The target was ribosome-binding factor A from Gammaproteobacteria, a protein that helps the small ribosomal subunit mature.

Target sequence: MPREYSRSQRMGAQVLRTLSELLWTEVKDPRLESASLTAVELSRDLSVARVYFSLLNPDDEPQPALDALTKASGFLRSKLGRAMKVRHVPELRFAHDDSIAHGSAMSKLIQDAIDQGNNGKD

The binder was a nanobody, numbered here sequentially along its chain.

Starting sequence: QVQLVESGGGLVQAGGSLRLSCAASGSTFGINIMGWYRQAPGKERELVAAIALYPGKAYYADSVKGRFTISRDNAKNTVYLQMNSLKPEDTAVYYCAAWDWISRRDYWGQGTQVTVSS

Here is the predicted structure of the unmutated complex.
């Protein structure tokens, strides 16, 4: 089966990689020490990017990191626009990604209908 | 679609070192995080170290901080775990894991045994 990625997914990969670098180099906030950006979902008109993060320590509360990212969103959006050299930069909306152990089929259904982010494992 | 192959496990004396490798193959475009978990008999699988492949930021469990180093070679789709100053409590099966943000799936290797004798 050939690998096909939509334009939205390809742009999303560029956004995710660029934001991850900016977060590491430009934002000095201890609440983000264990945070990593894990996924991005672009709206169809590319006006909004929903950016997901997770925490290395699952016992850590996600709200402090979410607050820090949300407060930095305008700064990160400005830097993203300069780094990608685009005029229309999506608004950044951050969300905690707590779906690591969820099954792939359920995640796809949510993405198709609502665009939401185990399983871990066991 | 994604296959992870670990190597480098074995038997080592306490205080020794091992280097684990994990090569990812297949549909790797969406893989943005890789890491190492371990599971000792009768215990839950636990995170050891993880690395965001872009930009290369590493994260460590407290129990291995200062002793283990995770690194990546994106050209080879490979991550490494350098394990120094090994202790008997590091004995476990070590699993490589990868997260694909596009499909929202995690992938796991088959595991490699690390045994640290006293």
């Amino acid at each position: 089966m050939p690998r096909e990625y939509s334009r939205s997914q390809r742009m999303g990969a560029q956004v995710l990689r660029t934001l991850s670098e900016l977060l590491w180099t430009e934002v000095k906030d201890p609440r983000l020490e264990s945070a990593s950006l894990t996924a991005v979902e672009l709206s169809r008109d590319l006006s909004v990017a929903r950016v997901y993060f997770s925490l290395l320590n699952p016992d850590d509360e996600p709200q402090p990191a979410l607050d820090a990212l949300t407060k930095a969103s305008g700064f990160l959006r400005s830097k993203l626009g300069r780094a990608m050299k685009v005029r229309h930069v999506p608004e950044l909306r951050f969300a905690h990604d707590d779906s690591i152990a969820h099954g792939s089929a359920m995640s796809k259904l949510i993405q198709d209908a609502i665009d939401q982010g185990n399983n871990g494992k066991d | 679609q994604v296959q992870l192959v670990e190597s480098g496990g074995g038997l080592v004396q306490a205080g020794g070192s091992l280097r684990l490798s994990c090569a990812a193959s297949g549909s790797t475009f969406g893989i943005n995080i890789m890491g190492w978990y371990r599971q000792a008999p009768g215990k839950e699988r636990e995170l050891v170290a993880a690395i965001a492949l872009y930009p290369g930021k590493a994260y460590y469990a407290d129990s291995v901080k200062g002793r283990f180093t995770i690194s990546r070679d994106n050209a080879k789709n490979t991550v490494y775990l350098q394990m120094n100053s090994l202790k008997p409590e590091d004995t476990a099966v070590y699993y490589c894991a990868a997260w694909d943000w596009i499909s929202r799936r995690d992938y796991w290797g088959q595991g490699t045994q690390v045994t640290v004798s006293s």

The site spanned helices, strands and neighbouring loops. Initially, the binder's CDR1 and CDR3 met the target's N-terminal region and the strand around T38, while CDR2 reached from target R17 and W24 across to S34–S36 and L56. All structures and binding outcomes were computed, and none was tested experimentally. Each mutant was made from, and compared with, the best design so far, called the parent sequence.

## Mutant 1: R104W

R104W, in CDR3, was predicted to bind better and became the parent sequence. The arginine had formed a salt bridge with target E41. Tryptophan instead lay against target A39, Y52 and D97, and the binder's framework W108 gained contact with target G103. Covering this partly nonpolar patch was apparently worth more than the charge pair.

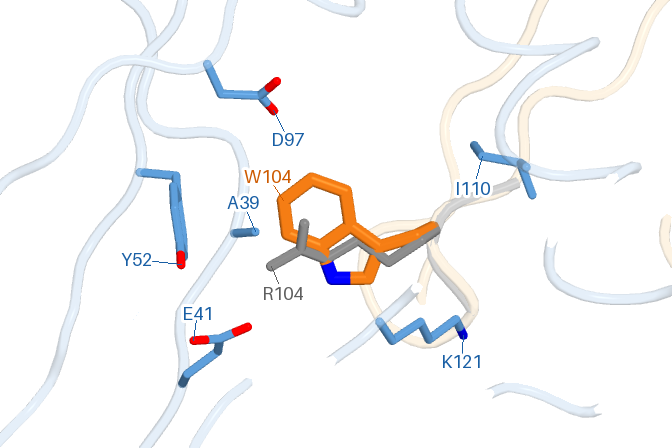
R104W near target A39, E41, Y52 and D97, with the old binder laid onto the new pose, the old side chain gray, the new one orange and target residues blue. The close-ups each come from a single predicted structure, whose polar contacts are dashed; the text goes by what most predictions agree on, which may be fewer bonds.

## Mutant 2: N32W

With N32W, in CDR1, predicted binding was much weaker. The asparagine had hydrogen-bonded to the backbone of target T38, and the mutant yielded no reliable complex. A bulky indole probably could not fit where a small amide had approached the strand.

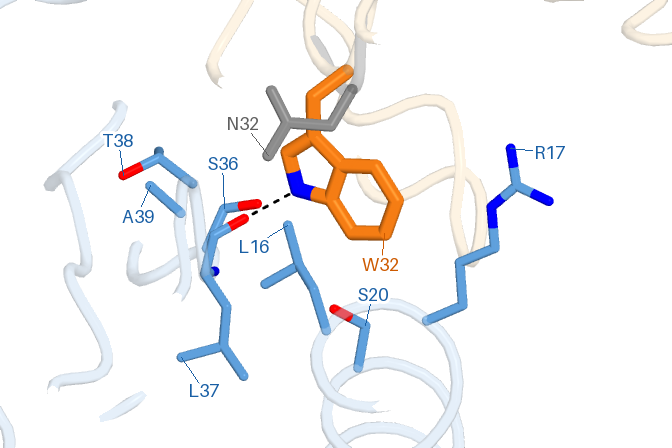
N32W with target L16, R17, L37 and T38.

## Mutant 3: W99R

The CDR3 substitution W99R gave a poorer predicted binder. Tryptophan had bonded to the target's T38 backbone while resting against its S99 and I100. The pose shifted, with arginine hydrogen-bonding to target S107 and binder D106 to target S104. These polar links seemingly could not replace a ring that supplied both packing and a backbone bond.

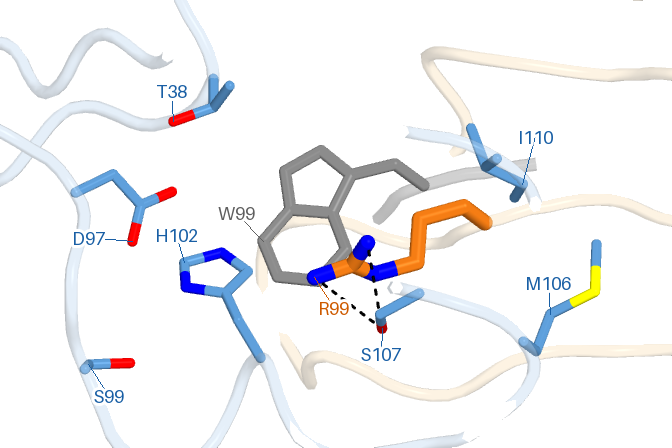
W99R with target T38, S99 and S107.

## Mutant 4: A52N

A52N, in CDR2, was predicted to be beneficial and was carried forward. Alanine had only grazed target S36, whereas asparagine hydrogen-bonded to it, plausibly because the amide supplied both reach and polarity. Binder N32 also switched its bond from the target's T38 backbone to R17.

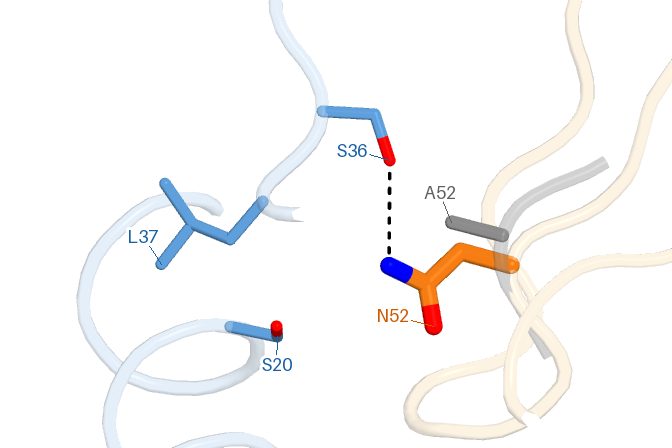
A52N with target S20, S36 and L37.

## Mutant 5: P55L

The CDR2 mutant P55L was expected to be a much weaker binder. Leucine met the same target residues as proline: S20, E21 and W24. Binder N32 returned from R17 to the T38 backbone, and binder Y54 gained target L16. These contacts did not explain the loss, though proline's rigidity may have shaped the loop.

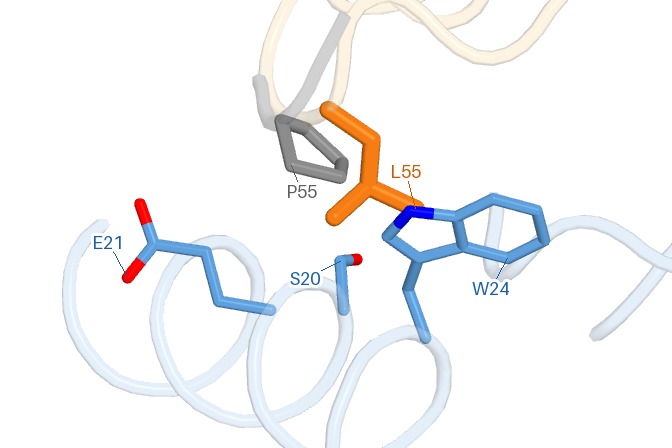
P55L with target S20, E21 and W24.

## Mutant 6: K57R

Predicted binding was stronger with K57R, in CDR2, which joined the parent sequence. Arginine kept lysine's contact with target W24 and added a hydrogen bond to the target's E33 backbone, although binder N32 lost its bond to R17. A guanidinium group can lie against an indole while donating to a carbonyl, which probably suited this spot.

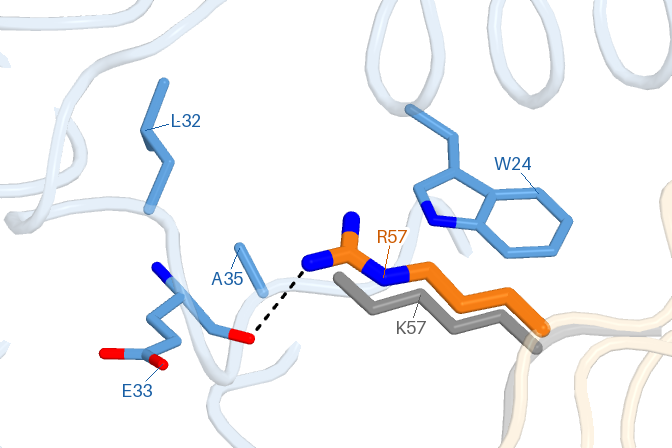
K57R with target W24, L32, E33 and A35.

## Mutant 7: N32L+R57E+W101A

N32L+R57E+W101A, spanning all three CDRs, was predicted to bind far worse, and no dependable pose emerged. In the parent sequence, N32 had touched target L16 and bonded to the L37 backbone, R57 had engaged W24 and E33, and W101 had nestled among G12, A13, L16, A39 and V40. Removing an amide, reversing a charge or emptying that nonpolar hollow could each have been responsible.

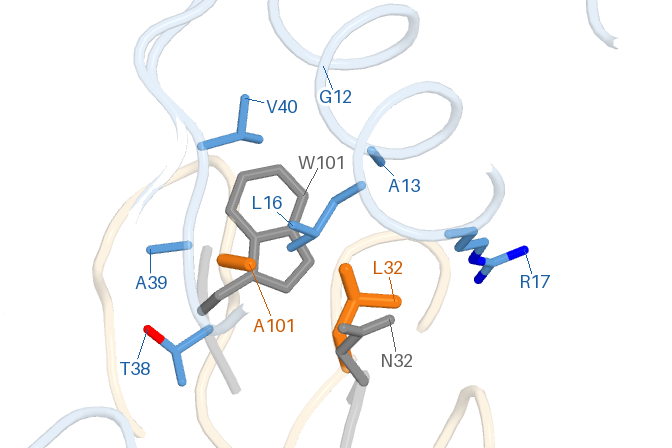
W101A and N32L with target G12, A13, L16, T38, A39 and V40.

## Mutant 8: Y59S

Y59S, in CDR2, was predicted to be strongly deleterious. Tyrosine had covered target S34, A35, S36 and L56 and hydrogen-bonded to the A35 backbone. Serine retained only L56, and binder N52 lost its bond to S36. A hydroxyl on so short a side chain presumably could not reach the strand.

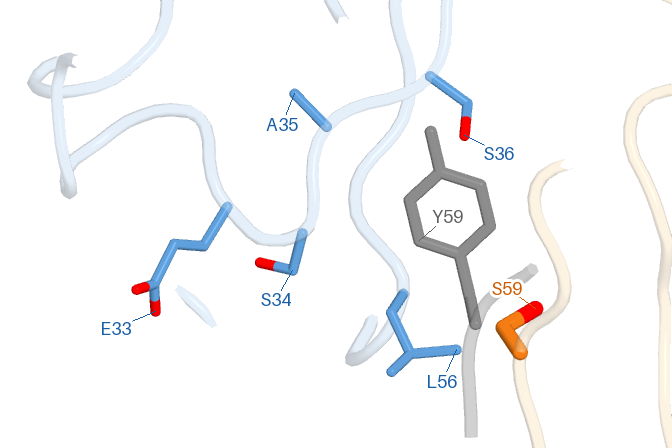
Y59S with target S34, A35, S36 and L56.

## Mutant 9: F29L

In CDR1, F29L made a much poorer predicted binder. Leucine kept phenylalanine's contacts with target Y5, R10 and A13 and added main-chain bonds to Y5 and R17, but the pose moved. Binder S27 gained target Y5, binder I33 exchanged target T38 and I100 for M106, and binder Y59 lost S34. The local gains may have come at the expense of the wider fit.

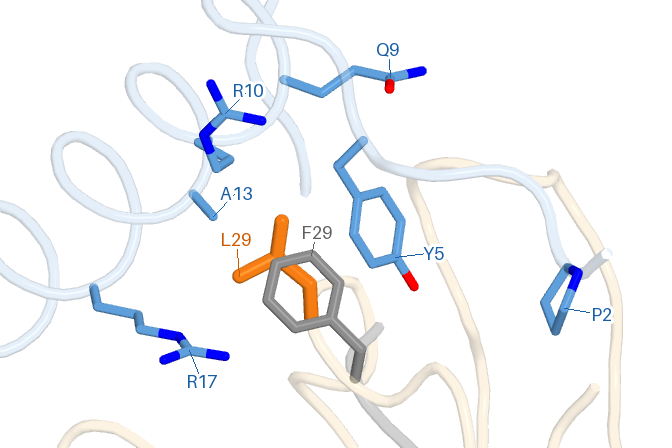
F29L with target Y5, R10, A13 and R17.

## Mutant 10: Y59M

Y59M was predicted to bind much worse. Methionine reached target S36 and L56 but lost S34 and A35, including the backbone bond. New bonds from binder R57 to the target's L32 and A35 backbone did not compensate. As with serine, the result suggested a need for tyrosine's combination of flat ring and distant hydroxyl.

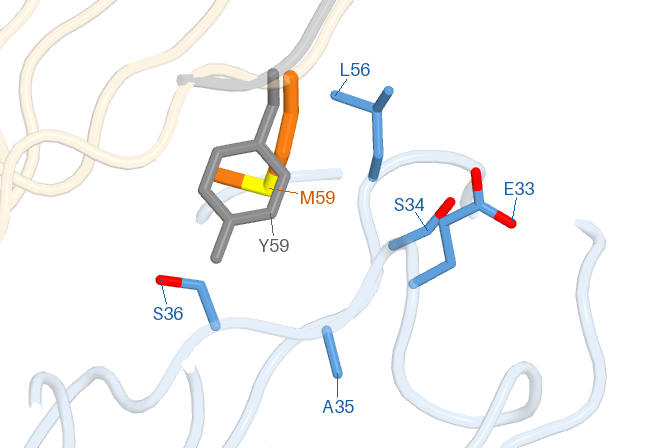
Y59M with target S34, A35, S36 and L56.

## Mutant 11: I33L+Y59F+I102L

For I33L+Y59F+I102L, one substitution in each CDR, predicted binding was far weaker. Binder L33 kept target I100 but lost T38, while L102 preserved the contacts with target Y5 and Q9. F59 kept tyrosine's packing without its bond to A35. The missing hydroxyl was a plausible cause, but could not be separated from the other substitutions.

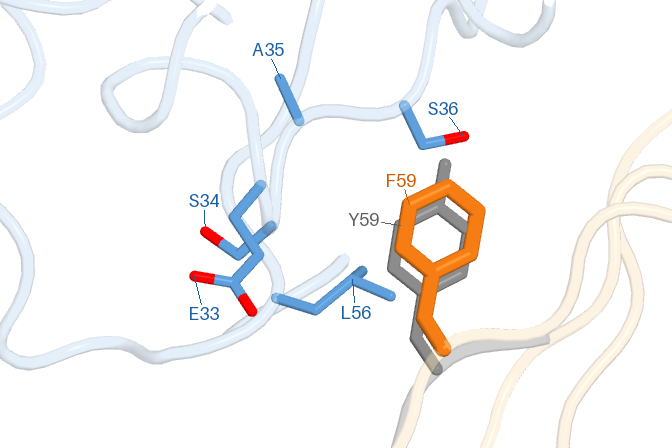
Y59F with target S34, A35, S36 and L56.

## Mutant 12: F29W+Y54D+W99L

F29W+Y54D+W99L was expected to be a far weaker binder and produced no trustworthy pose. Previously, F29 had lain against target Y5, R10 and A13, Y54 against R17, and W99 against S99, I100 and G103. Aspartate might have paired with R17, but it removed a ring, as did W99L. No single substitution could be blamed.

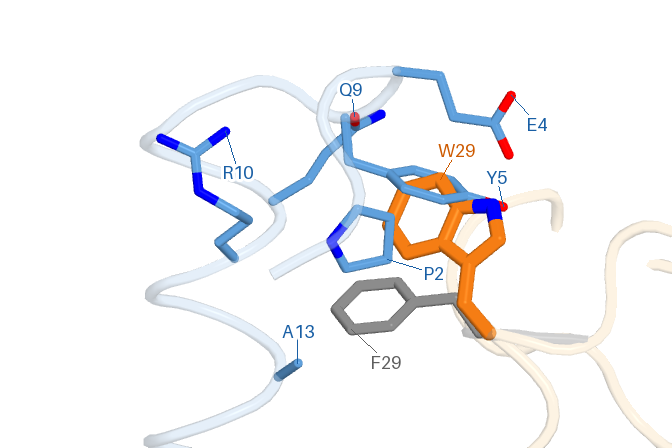
F29W laid onto the earlier design's pose, with target Y5, R10 and A13.

## Mutant 13: W104I

The CDR3 substitution W104I was predicted to be highly deleterious. Tryptophan had contacted target A39, Y52 and M106, whereas isoleucine found no stable partner. The pose shifted, separating binder I33 from target T38 and I100, and binder Y59 from A35. Hydrophobicity alone seemed insufficient here without the indole's reach and breadth.

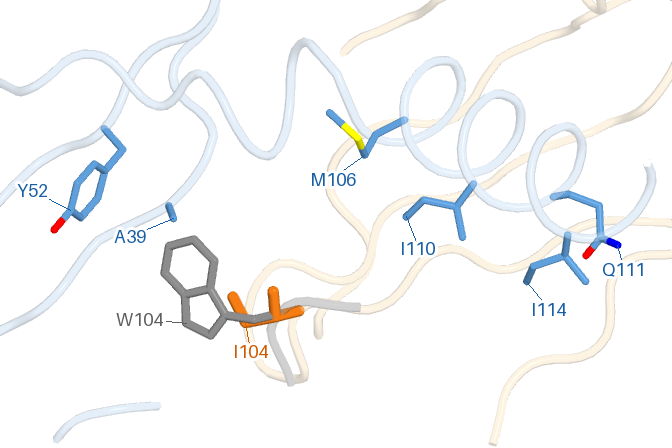
W104I with target A39, Y52 and M106.

## Mutant 14: R57F

R57F yielded a far poorer predicted binder. Phenylalanine still met target W24 but could not bond to the E33 backbone. Nearby, binder Y59 gained target N57 while losing S36 and A35, hydrogen bond included. The rigid ring may have displaced this neighbour from the strand.

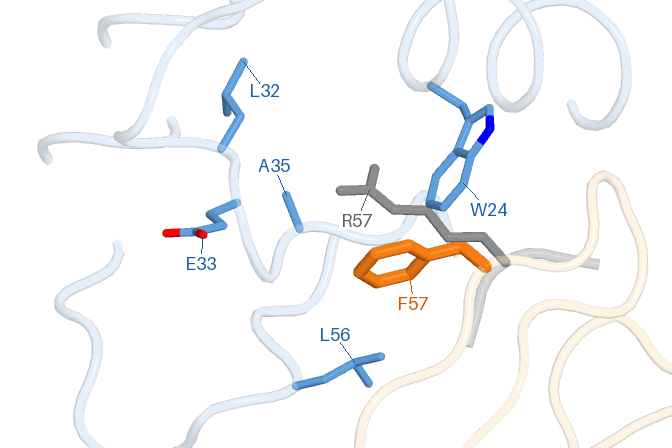
R57F with target W24, L32, E33 and A35.

## Mutant 15: F29S

With F29S, the nanobody was predicted to bind worse. Serine touched and hydrogen-bonded to target Y5 but gave up R10 and A13, probably leaving the helix surface uncovered. The penalty was milder than with leucine, which had shifted the pose, so side-chain size alone did not explain this position.

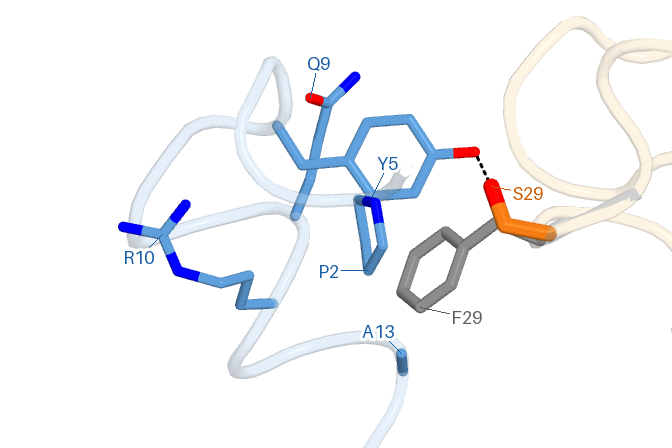
F29S with target Y5, R10 and A13.

## Mutant 16: F29W+Y54H+D106M

F29W+Y54H+D106M was a better predicted binder and became the parent sequence. W29 kept target Y5, R10 and A13 and extended to M1 and P2, while H54 maintained the contact with R17. In CDR3, D106 had only brushed target S104 and A105, whereas methionine settled against I100 and G103. Binder W99 also gained packing against T38.

Broader nonpolar contact probably helped, though the credit could not be divided. Since F29W was accommodated here, Y54D or W99L became the likelier explanation for mutant 12.

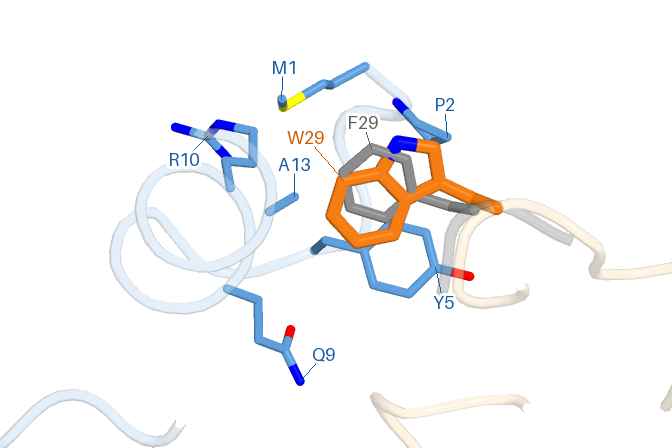
F29W with target M1, P2, Y5, R10 and A13.

## Mutant 17: R57Y

Predicted binding was much weaker with R57Y. Tyrosine retained target W24, but its hydroxyl did not restore the E33 backbone bond. Binder Y59 again left A35 and S36 for target N57. The resemblance to R57F suggested that an aromatic ring here disturbed the adjacent tyrosine.

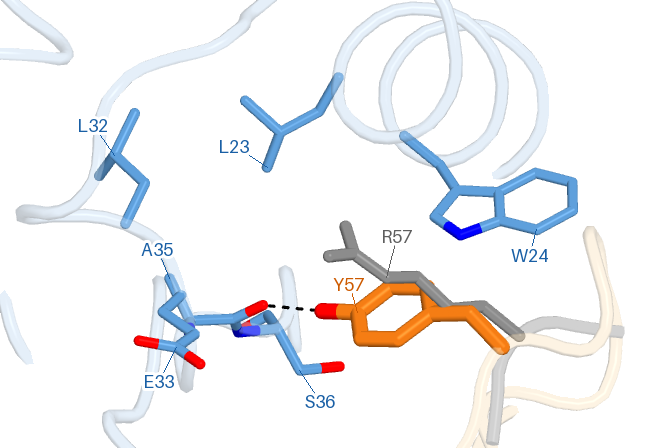
R57Y with target W24, E33, A35 and S36.

## The resulting design

The best design was mutant 16, carrying F29W+A52N+Y54H+K57R+R104W+D106M. It had a confidently modelled interface and was predicted to bind far better than the starting nanobody.

Final sequence: QVQLVESGGGLVQAGGSLRLSCAASGSTWGINIMGWYRQAPGKERELVAAINLHPGRAYYADSVKGRFTISRDNAKNTVYLQMNSLKPEDTAVYYCAAWDWISWRMYWGQGTQVTVSS

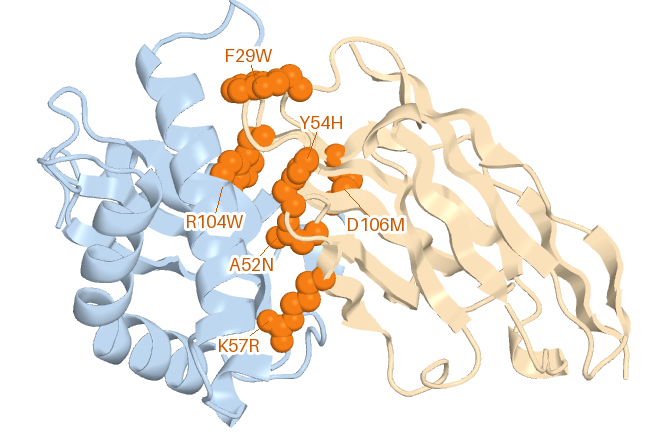
The final complex, with the target pale blue, the binder pale orange and side chains that differ from the start as orange spheres.

For this target, the predictions favored broad rings on nonpolar surfaces, combined with hydrogen bonds to exposed backbone. In the binder's CDR3, that meant tryptophan at 104 against target A39 and Y52, and at 99 beside T38 and I100. W101 filled the hollow around target L16, although it was never changed alone. In CDR1, they favored an aromatic residue at 29 near target Y5, and asparagine over tryptophan at 32.

In CDR2, the preferred residues were proline at 55, arginine at 57 against target W24 and the E33 backbone, and tyrosine at 59 bonded to the A35 backbone. Asparagine was favored over alanine at 52, though its bond to S36 was not evident in the final model. W29, H54 and M106 were supported only as a group.

The predictions argued against aromatics at binder position 57, bulk at 32, leucine at 55, arginine at 99, and smaller nonaromatic side chains at 29, 59 or 104. Extra hydrogen bonds did not rescue mutants that disturbed the surrounding packing.